Side-chain preferences of a minibinder against FlgN

The target is the flagellar protein FlgN from a Marinimicrobia bacterium: MSANNEYEKLLRILEEEIKGYETLVMILSKKQEAIIKGDVESLRQLVVDEQTLAKRIENIVKERNSLGLLLSNRRNRKAGVRLSELIEIAPENYKNLLQRVRYKLMSNLEQISRLNRENEYLLSFSIDFVRNMTQLIVGADVENVKIYNAKGHTFSPGENNKMLDYQI

The starting binder has 63 residues: MSVEERAEILAEALIFIFTTEIELLDDDDEELEEEIKRDLKRQAILEAIFMELVEEELEKLKE

The site is mostly helical. The binder's first helix lies along target Tyr21, Ala54, Val61 and Leu109, and the loop after it meets target Arg82 and Arg102. Its second helix runs past target Asn116 and Glu120 to a hydrophobic patch around Ile35, Leu43, Leu123 and Ile127. All structures and outcomes here come from computation, not experiment. Each design is compared with the baseline, the best design so far, initially the starting binder.

1. The mutations are E21M, E52Q and L53F. Binder Glu21 forms a salt bridge with target Arg64, Glu52 has no stable contact, and Leu53 rests against target Ile127, Val130 and Arg131. The takeaway is that predicted binding deteriorates. Met21 gives up the bridge and Phe53 loses Ile127; either could contribute.

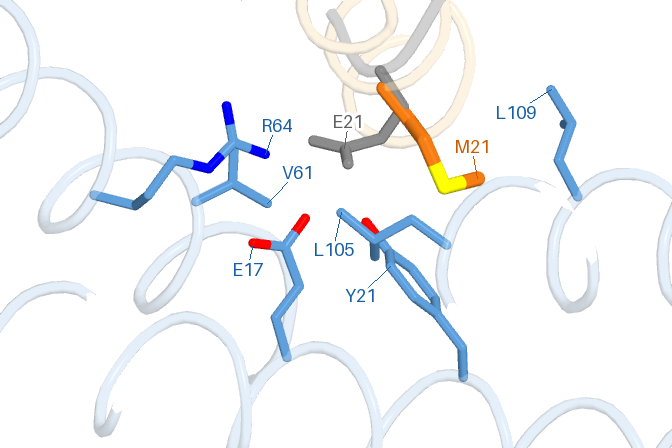
E21M near target Tyr21, Arg64 and Leu109, with the old side chain gray, the new one orange and target residues blue. In every panel, a dashed line is a polar contact in that particular model; only those that persist from model to model count as bonds in the text.

2. I49F and F50L change neighbors: binder Ile49 touches target Ile127, while Phe50 spans target Ile35, Leu43, Leu123, Ser126 and Ile127. Once they are introduced, the modelled interaction weakens. Phe49 keeps its contact, but Leu50 reaches only Ser126 and Ile127, probably leaving the hydrophobic patch underfilled.

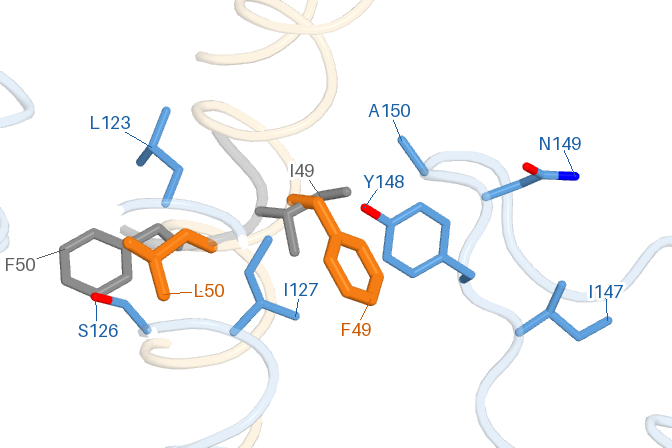
F50L and I49F with target Leu123, Ser126 and Ile127.

3. The binder is altered by E21L, L53M and E55M. Its Glu21 and Glu55 pair with target Arg64 and Arg44, and Leu53 adjoins target Ile127. Its predicted grip stays much as it was. Both bridges disappear, but Leu21 adds target Leu105 and Met53 retains Ile127, so nonpolar contact may compensate.

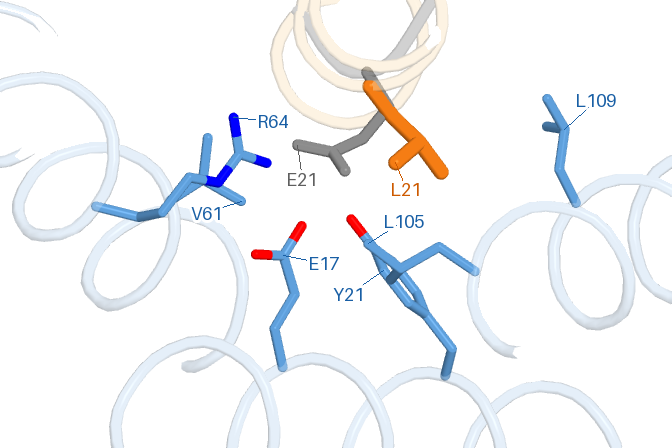
E21L among target Tyr21, Arg64, Leu105 and Leu109.

4. Next come I9E, F50Y and E57K. Binder Ile9 grazes target Gln51, Phe50 fills the hydrophobic patch, and Glu57 hydrogen-bonds to target Thr134. Computed binding holds about steady. Tyr50 preserves the ring's contacts and bonds to the backbone of target Ile35. Glu9 bonds to Gln51 while Lys57 loses Thr134, so gains and losses may cancel.

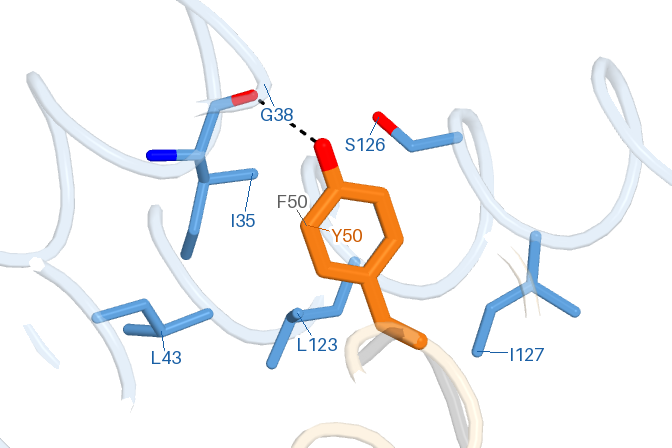
F50Y with target Ile35, Leu43 and Leu123.

5. E23S and L46F replace binder Glu23, which skims the target loop from Ala79 to Arg82, and Leu46, which contacts target Leu123 and Ile127. With these introduced, the interaction is predicted to weaken. Ser23 remains peripheral, and Phe46 adds target Glu120 and Ser124. The contacts do not explain the decline.

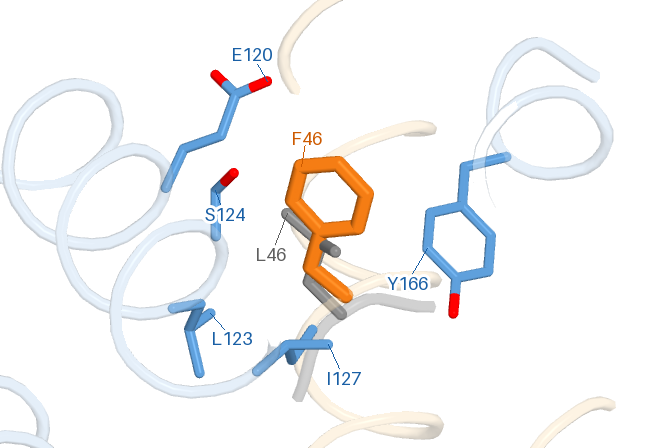
L46F beside target Glu120, Leu123, Ser124 and Ile127.

6. I49M and M51T alter binder Ile49, beside target Ile127, and Met51, which lies against target Val40, Leu43 and Arg44. The binder's modelled grip loosens. Met49 keeps Ile127, but Thr51 hardly reaches its partners, suggesting that a small, polar side chain covers this surface poorly.

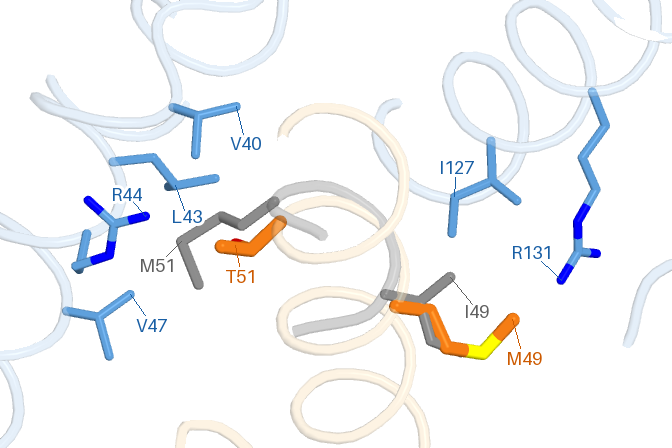
M51T and I49M with target Val40, Leu43, Arg44 and Ile127.

7. E47D and E57D shorten two acids. Binder Glu47 pairs with target Lys31 and touches Leu123, while Glu57 bonds to target Thr134. Predicted binding deteriorates. Asp47 keeps the salt bridge but loses Leu123, Asp57 loses its hydrogen bond, and binder Gln43 leaves target Asn116. Since design 4 tolerates losing the Thr134 bond, shortening position 47 is the likelier cause.

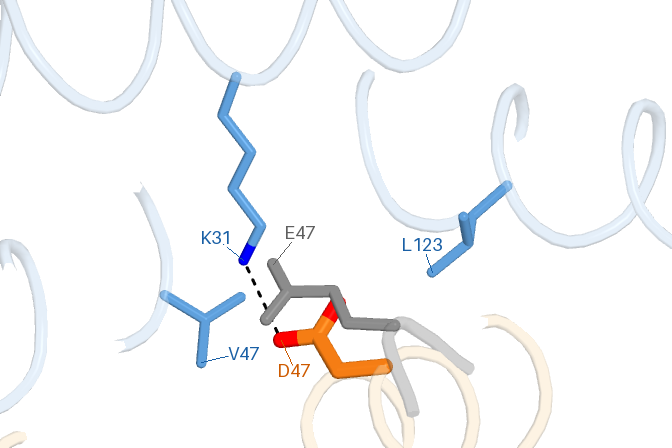
E47D near target Lys31, Val47 and Leu123.

8. L10M and D26N replace binder Leu10, against target Gln51, and Asp26, which pairs with target Arg82 and Arg102 and bonds to Ser84. Once they are introduced, the computed interaction persists essentially unaltered. Met10 keeps Gln51, whereas Asn26 only brushes Arg82. These loop salt bridges may contribute little because water competes for the charges.

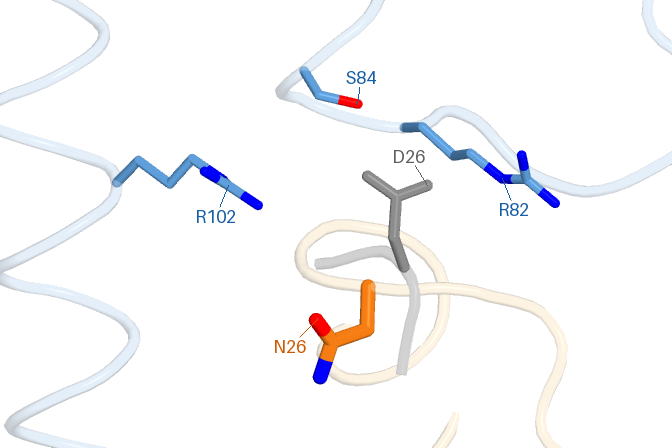
D26N with target Arg82, Ser84 and Arg102.

9. The binder is altered by F16L and L53F. Its Phe16 covers target Glu58, Val61 and Lys62, and Leu53 meets target Ile127, Val130 and Arg131. Its predicted grip loosens. Leu16 retains only Glu58, and Phe53 trades its usual partners for target Met163. Both helices lose packing, so either mutation could be responsible.

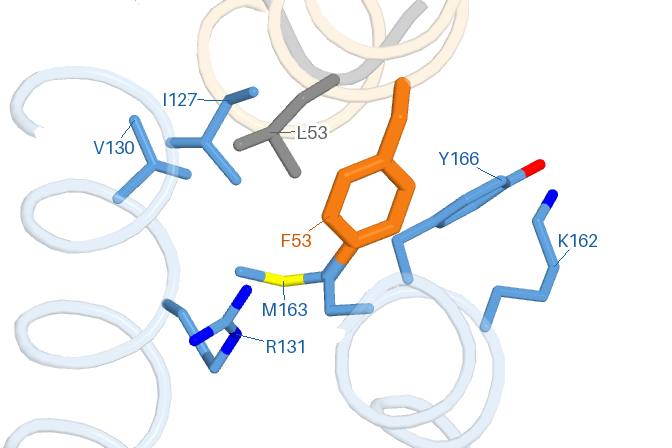
L53F with target Ile127, Val130, Arg131 and Met163.

10. The mutations are D39M and Q43K. Binder Asp39 sits near the similarly negative target Glu120, and Gln43 hydrogen-bonds to target Asn116. Predicted binding improves, and this design becomes the baseline. Met39 lies along target Asn116, Arg117 and Glu120. Lys43 keeps the hydrogen bond and pairs with target Glu50, despite the nearby positive Lys31, while binder Glu35 gains a bridge to Arg117. Relieved repulsion and new contacts plausibly both help.

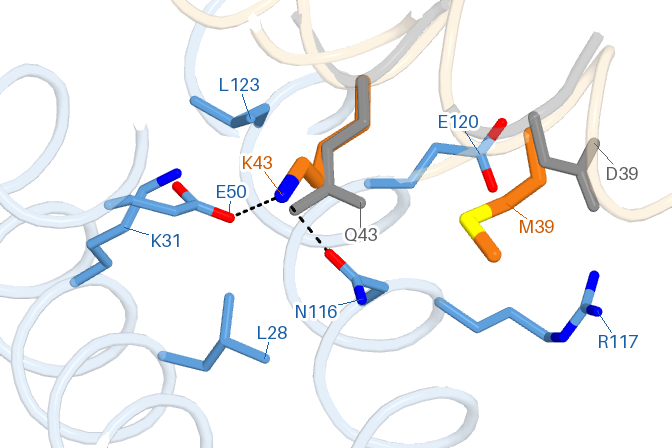
Q43K and D39M with target Lys31, Glu50, Asn116, Arg117 and Glu120.

11. I17S and E21K replace binder Ile17, nestled among target Tyr21, Ala54, Ile57 and Glu58, and Glu21, which now bonds to target Tyr21 as well as Arg64. With both introduced, the modelled interaction weakens sharply. Ser17 makes no lasting contact, and Lys21 keeps only target Leu109. Vacating a hydrophobic site and placing a positive charge near Arg64 are both likely costs.

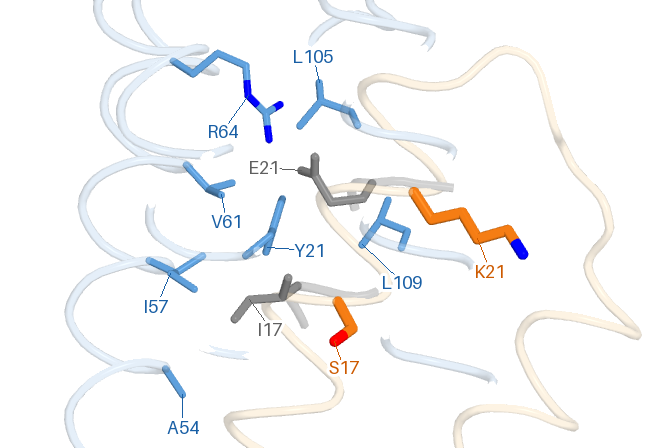
E21K and I17S with target Tyr21, Ala54, Ile57, Arg64 and Leu109.

12. I17V, D26Y and K43N alter binder Ile17, beside target Tyr21, Asp26, paired with target Arg82 and Arg102, and Lys43, paired with target Glu50. The computed grip stays about the same. Val17 keeps most of its contacts, Tyr26 moves to target Met106 and Leu109, and Asn43 bonds to the side chain and backbone of target Asn116. The Glu50 bridge thus appears replaceable.

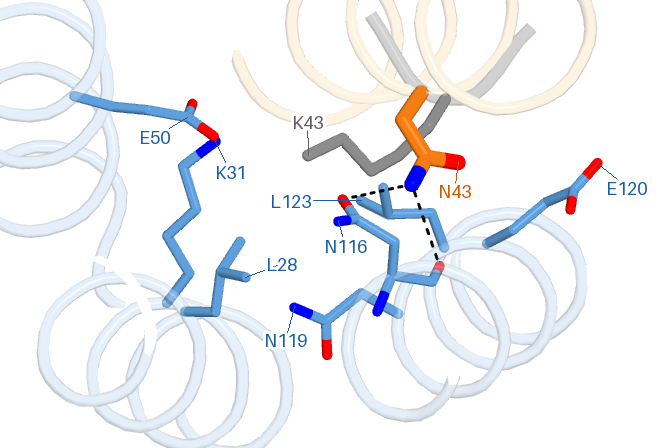
K43N near target Glu50, Asn116 and Glu120.

13. The mutations are A13I, I49E and M51I. Binder Ala13 touches target Ala54, Ile49 touches target Ile127, and Met51 covers target Val40, Leu43 and Arg44. Predicted binding improves, making this the baseline. Ile13 extends to target Lys55 and Glu58, Glu49 keeps Ile127 while pairing with target Arg131, and Ile51 preserves methionine's contacts. Binder Arg6 also engages target Val47, Val48 and Gln51. Broader packing and the new bridge may explain the gain, though no mutation is isolated.

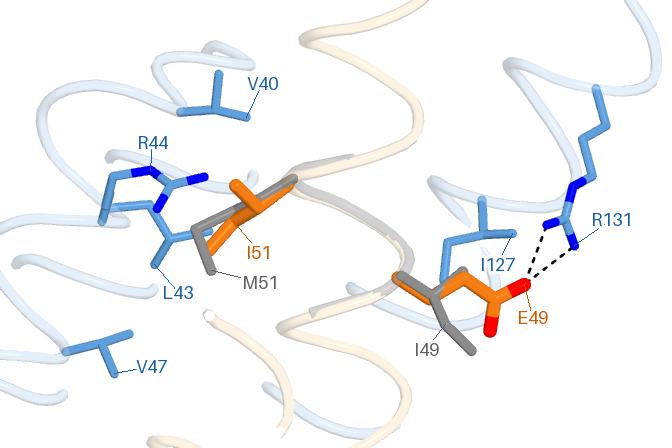
M51I and I49E with target Val40, Leu43, Arg44, Ile127 and Arg131.

14. L10I, E21L and F50Y replace binder Leu10, against target Glu50 and Gln51, Glu21, paired with target Arg64, and Phe50, in the hydrophobic patch. Once they are introduced, the predicted interaction is little changed. Ile10 adds target Val47, Leu21 exchanges polar bonds for target Leu105, and Tyr50 again bonds to the target Ile35 backbone. The hydroxyl seems to fit without offering a clear advantage.

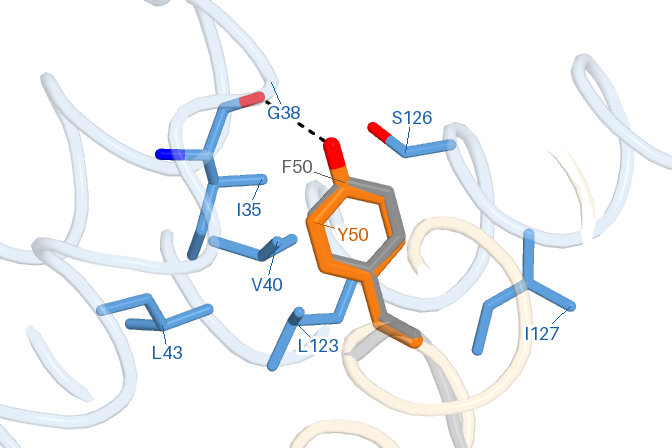
F50Y with target Ile35, Val40, Leu43 and Ser126.

15. The binder is altered by F18L, E21Q and L53M. Its Phe18 contacts target Leu109, Ile112 and Ser113, Glu21 pairs with target Arg64, and Leu53 adjoins target Val130. Its modelled grip remains roughly as it was. Leu18 keeps only Ile112, but binder Ile22 now touches Leu109, perhaps compensating. Gln21 bonds to the target Leu105 backbone, and Met53 preserves leucine's contacts.

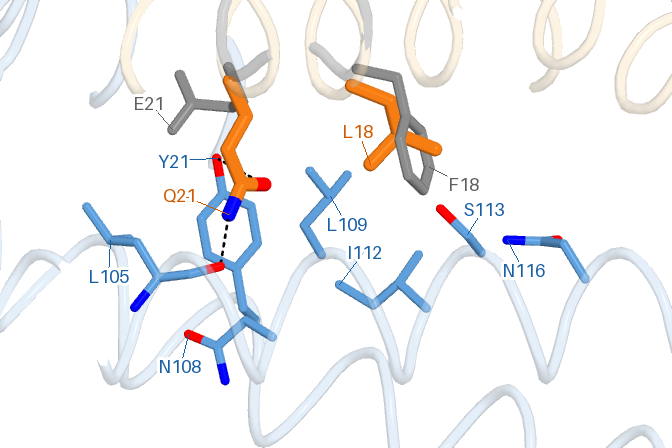
E21Q and F18L with target Tyr21, Leu105, Leu109 and Ile112.

16. E21L, D26Y and R42K change binder Glu21, Asp26 and Arg42, which form salt bridges with target Arg64, Arg82 and Arg102, and Glu120, respectively. Computed binding holds about steady. Those bridges vanish, but Leu21 gains target Leu105, Tyr26 meets target Met106, and Lys42 still touches Glu120. Binder Asp27 picks up Arg82, so substitute contacts may offset the losses.

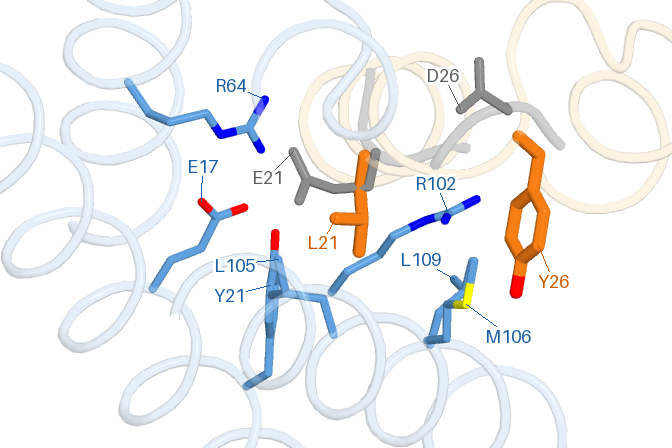
E21L and D26Y with target Tyr21, Arg64, Arg102, Leu105 and Met106.

17. T20E, E21N and L53M replace binder Thr20, against target Val61, Glu21, bonded to target Tyr21 and Arg64, and Leu53, beside target Val130. With these introduced, the predicted interaction persists at a similar strength. Glu20 adds a hydrogen bond to target Asn65, Asn21 bonds to Tyr21 and Arg64, and Met53 keeps leucine's partners. Position 21 apparently needs no charge.

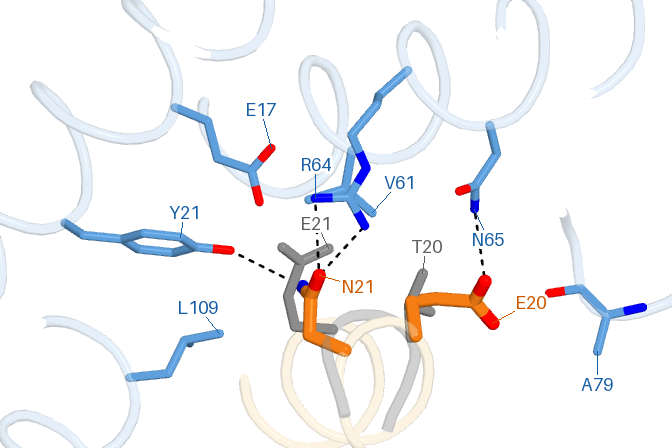
E21N and T20E with target Tyr21, Val61, Arg64 and Asn65.

18. L25W, F50W and L53Y enlarge binder Leu25, against target Arg102, Leu105 and Met106, Phe50, in the hydrophobic patch, and Leu53, beside target Val130. The binder's predicted grip loosens greatly. Yet Trp25 adds target Leu83, Trp50 reaches target Gly38 and Asp39, and Tyr53 keeps its partners. Binder Glu23 and Leu24 lose target Gly80 and Val81, so the added bulk may disturb the overall fit.

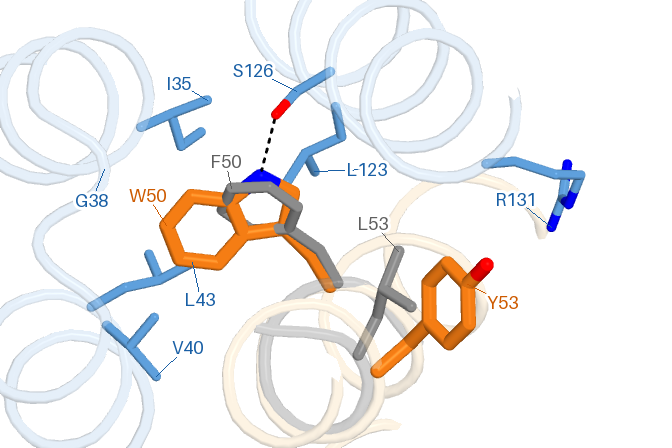
F50W and L53Y with target Ile35, Gly38, Leu43, Ser126 and Arg131.

The best overall is design 13, which carries A13I, D39M, Q43K, I49E and M51I. It is predicted to bind far better than the starting binder, with a confidently modelled interface. Its sequence is: MSVEERAEILAEILIFIFTTEIELLDDDDEELEEEIKRMLKRKAILEAEFIELVEEELEKLKE

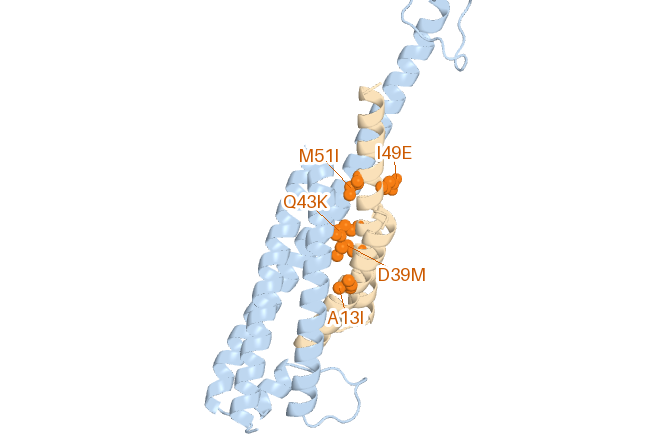
The final complex, with the target pale blue, the binder pale orange and side chains that differ from the start as orange spheres.

The predictions favor hydrophobic side chains of the right size, although combined mutations leave individual effects uncertain. On the binder's first helix, this means isoleucine at 13, phenylalanine at 16 and isoleucine or valine at 17, covering the target from Ala54 to Lys62 and reaching Tyr21. On the second, it means phenylalanine or tyrosine at 50 in the patch around target Ile35 and Leu123, isoleucine or methionine at 51, and leucine or methionine at 53.

Around these anchors, they favor methionine at binder position 39, a hydrogen-bonding partner for target Asn116 at 43, and glutamates at 47 and 49 facing target Lys31 and Arg131. The acids at binder positions 21 and 26 appear replaceable. Best avoided, because they occur only in designs predicted to bind more weakly, are aromatic rings at 46, 49 and 53, tryptophan at 25 and 50, lysine at 21, and the smaller Leu16, Ser17, Asp47, Leu50 and Thr51.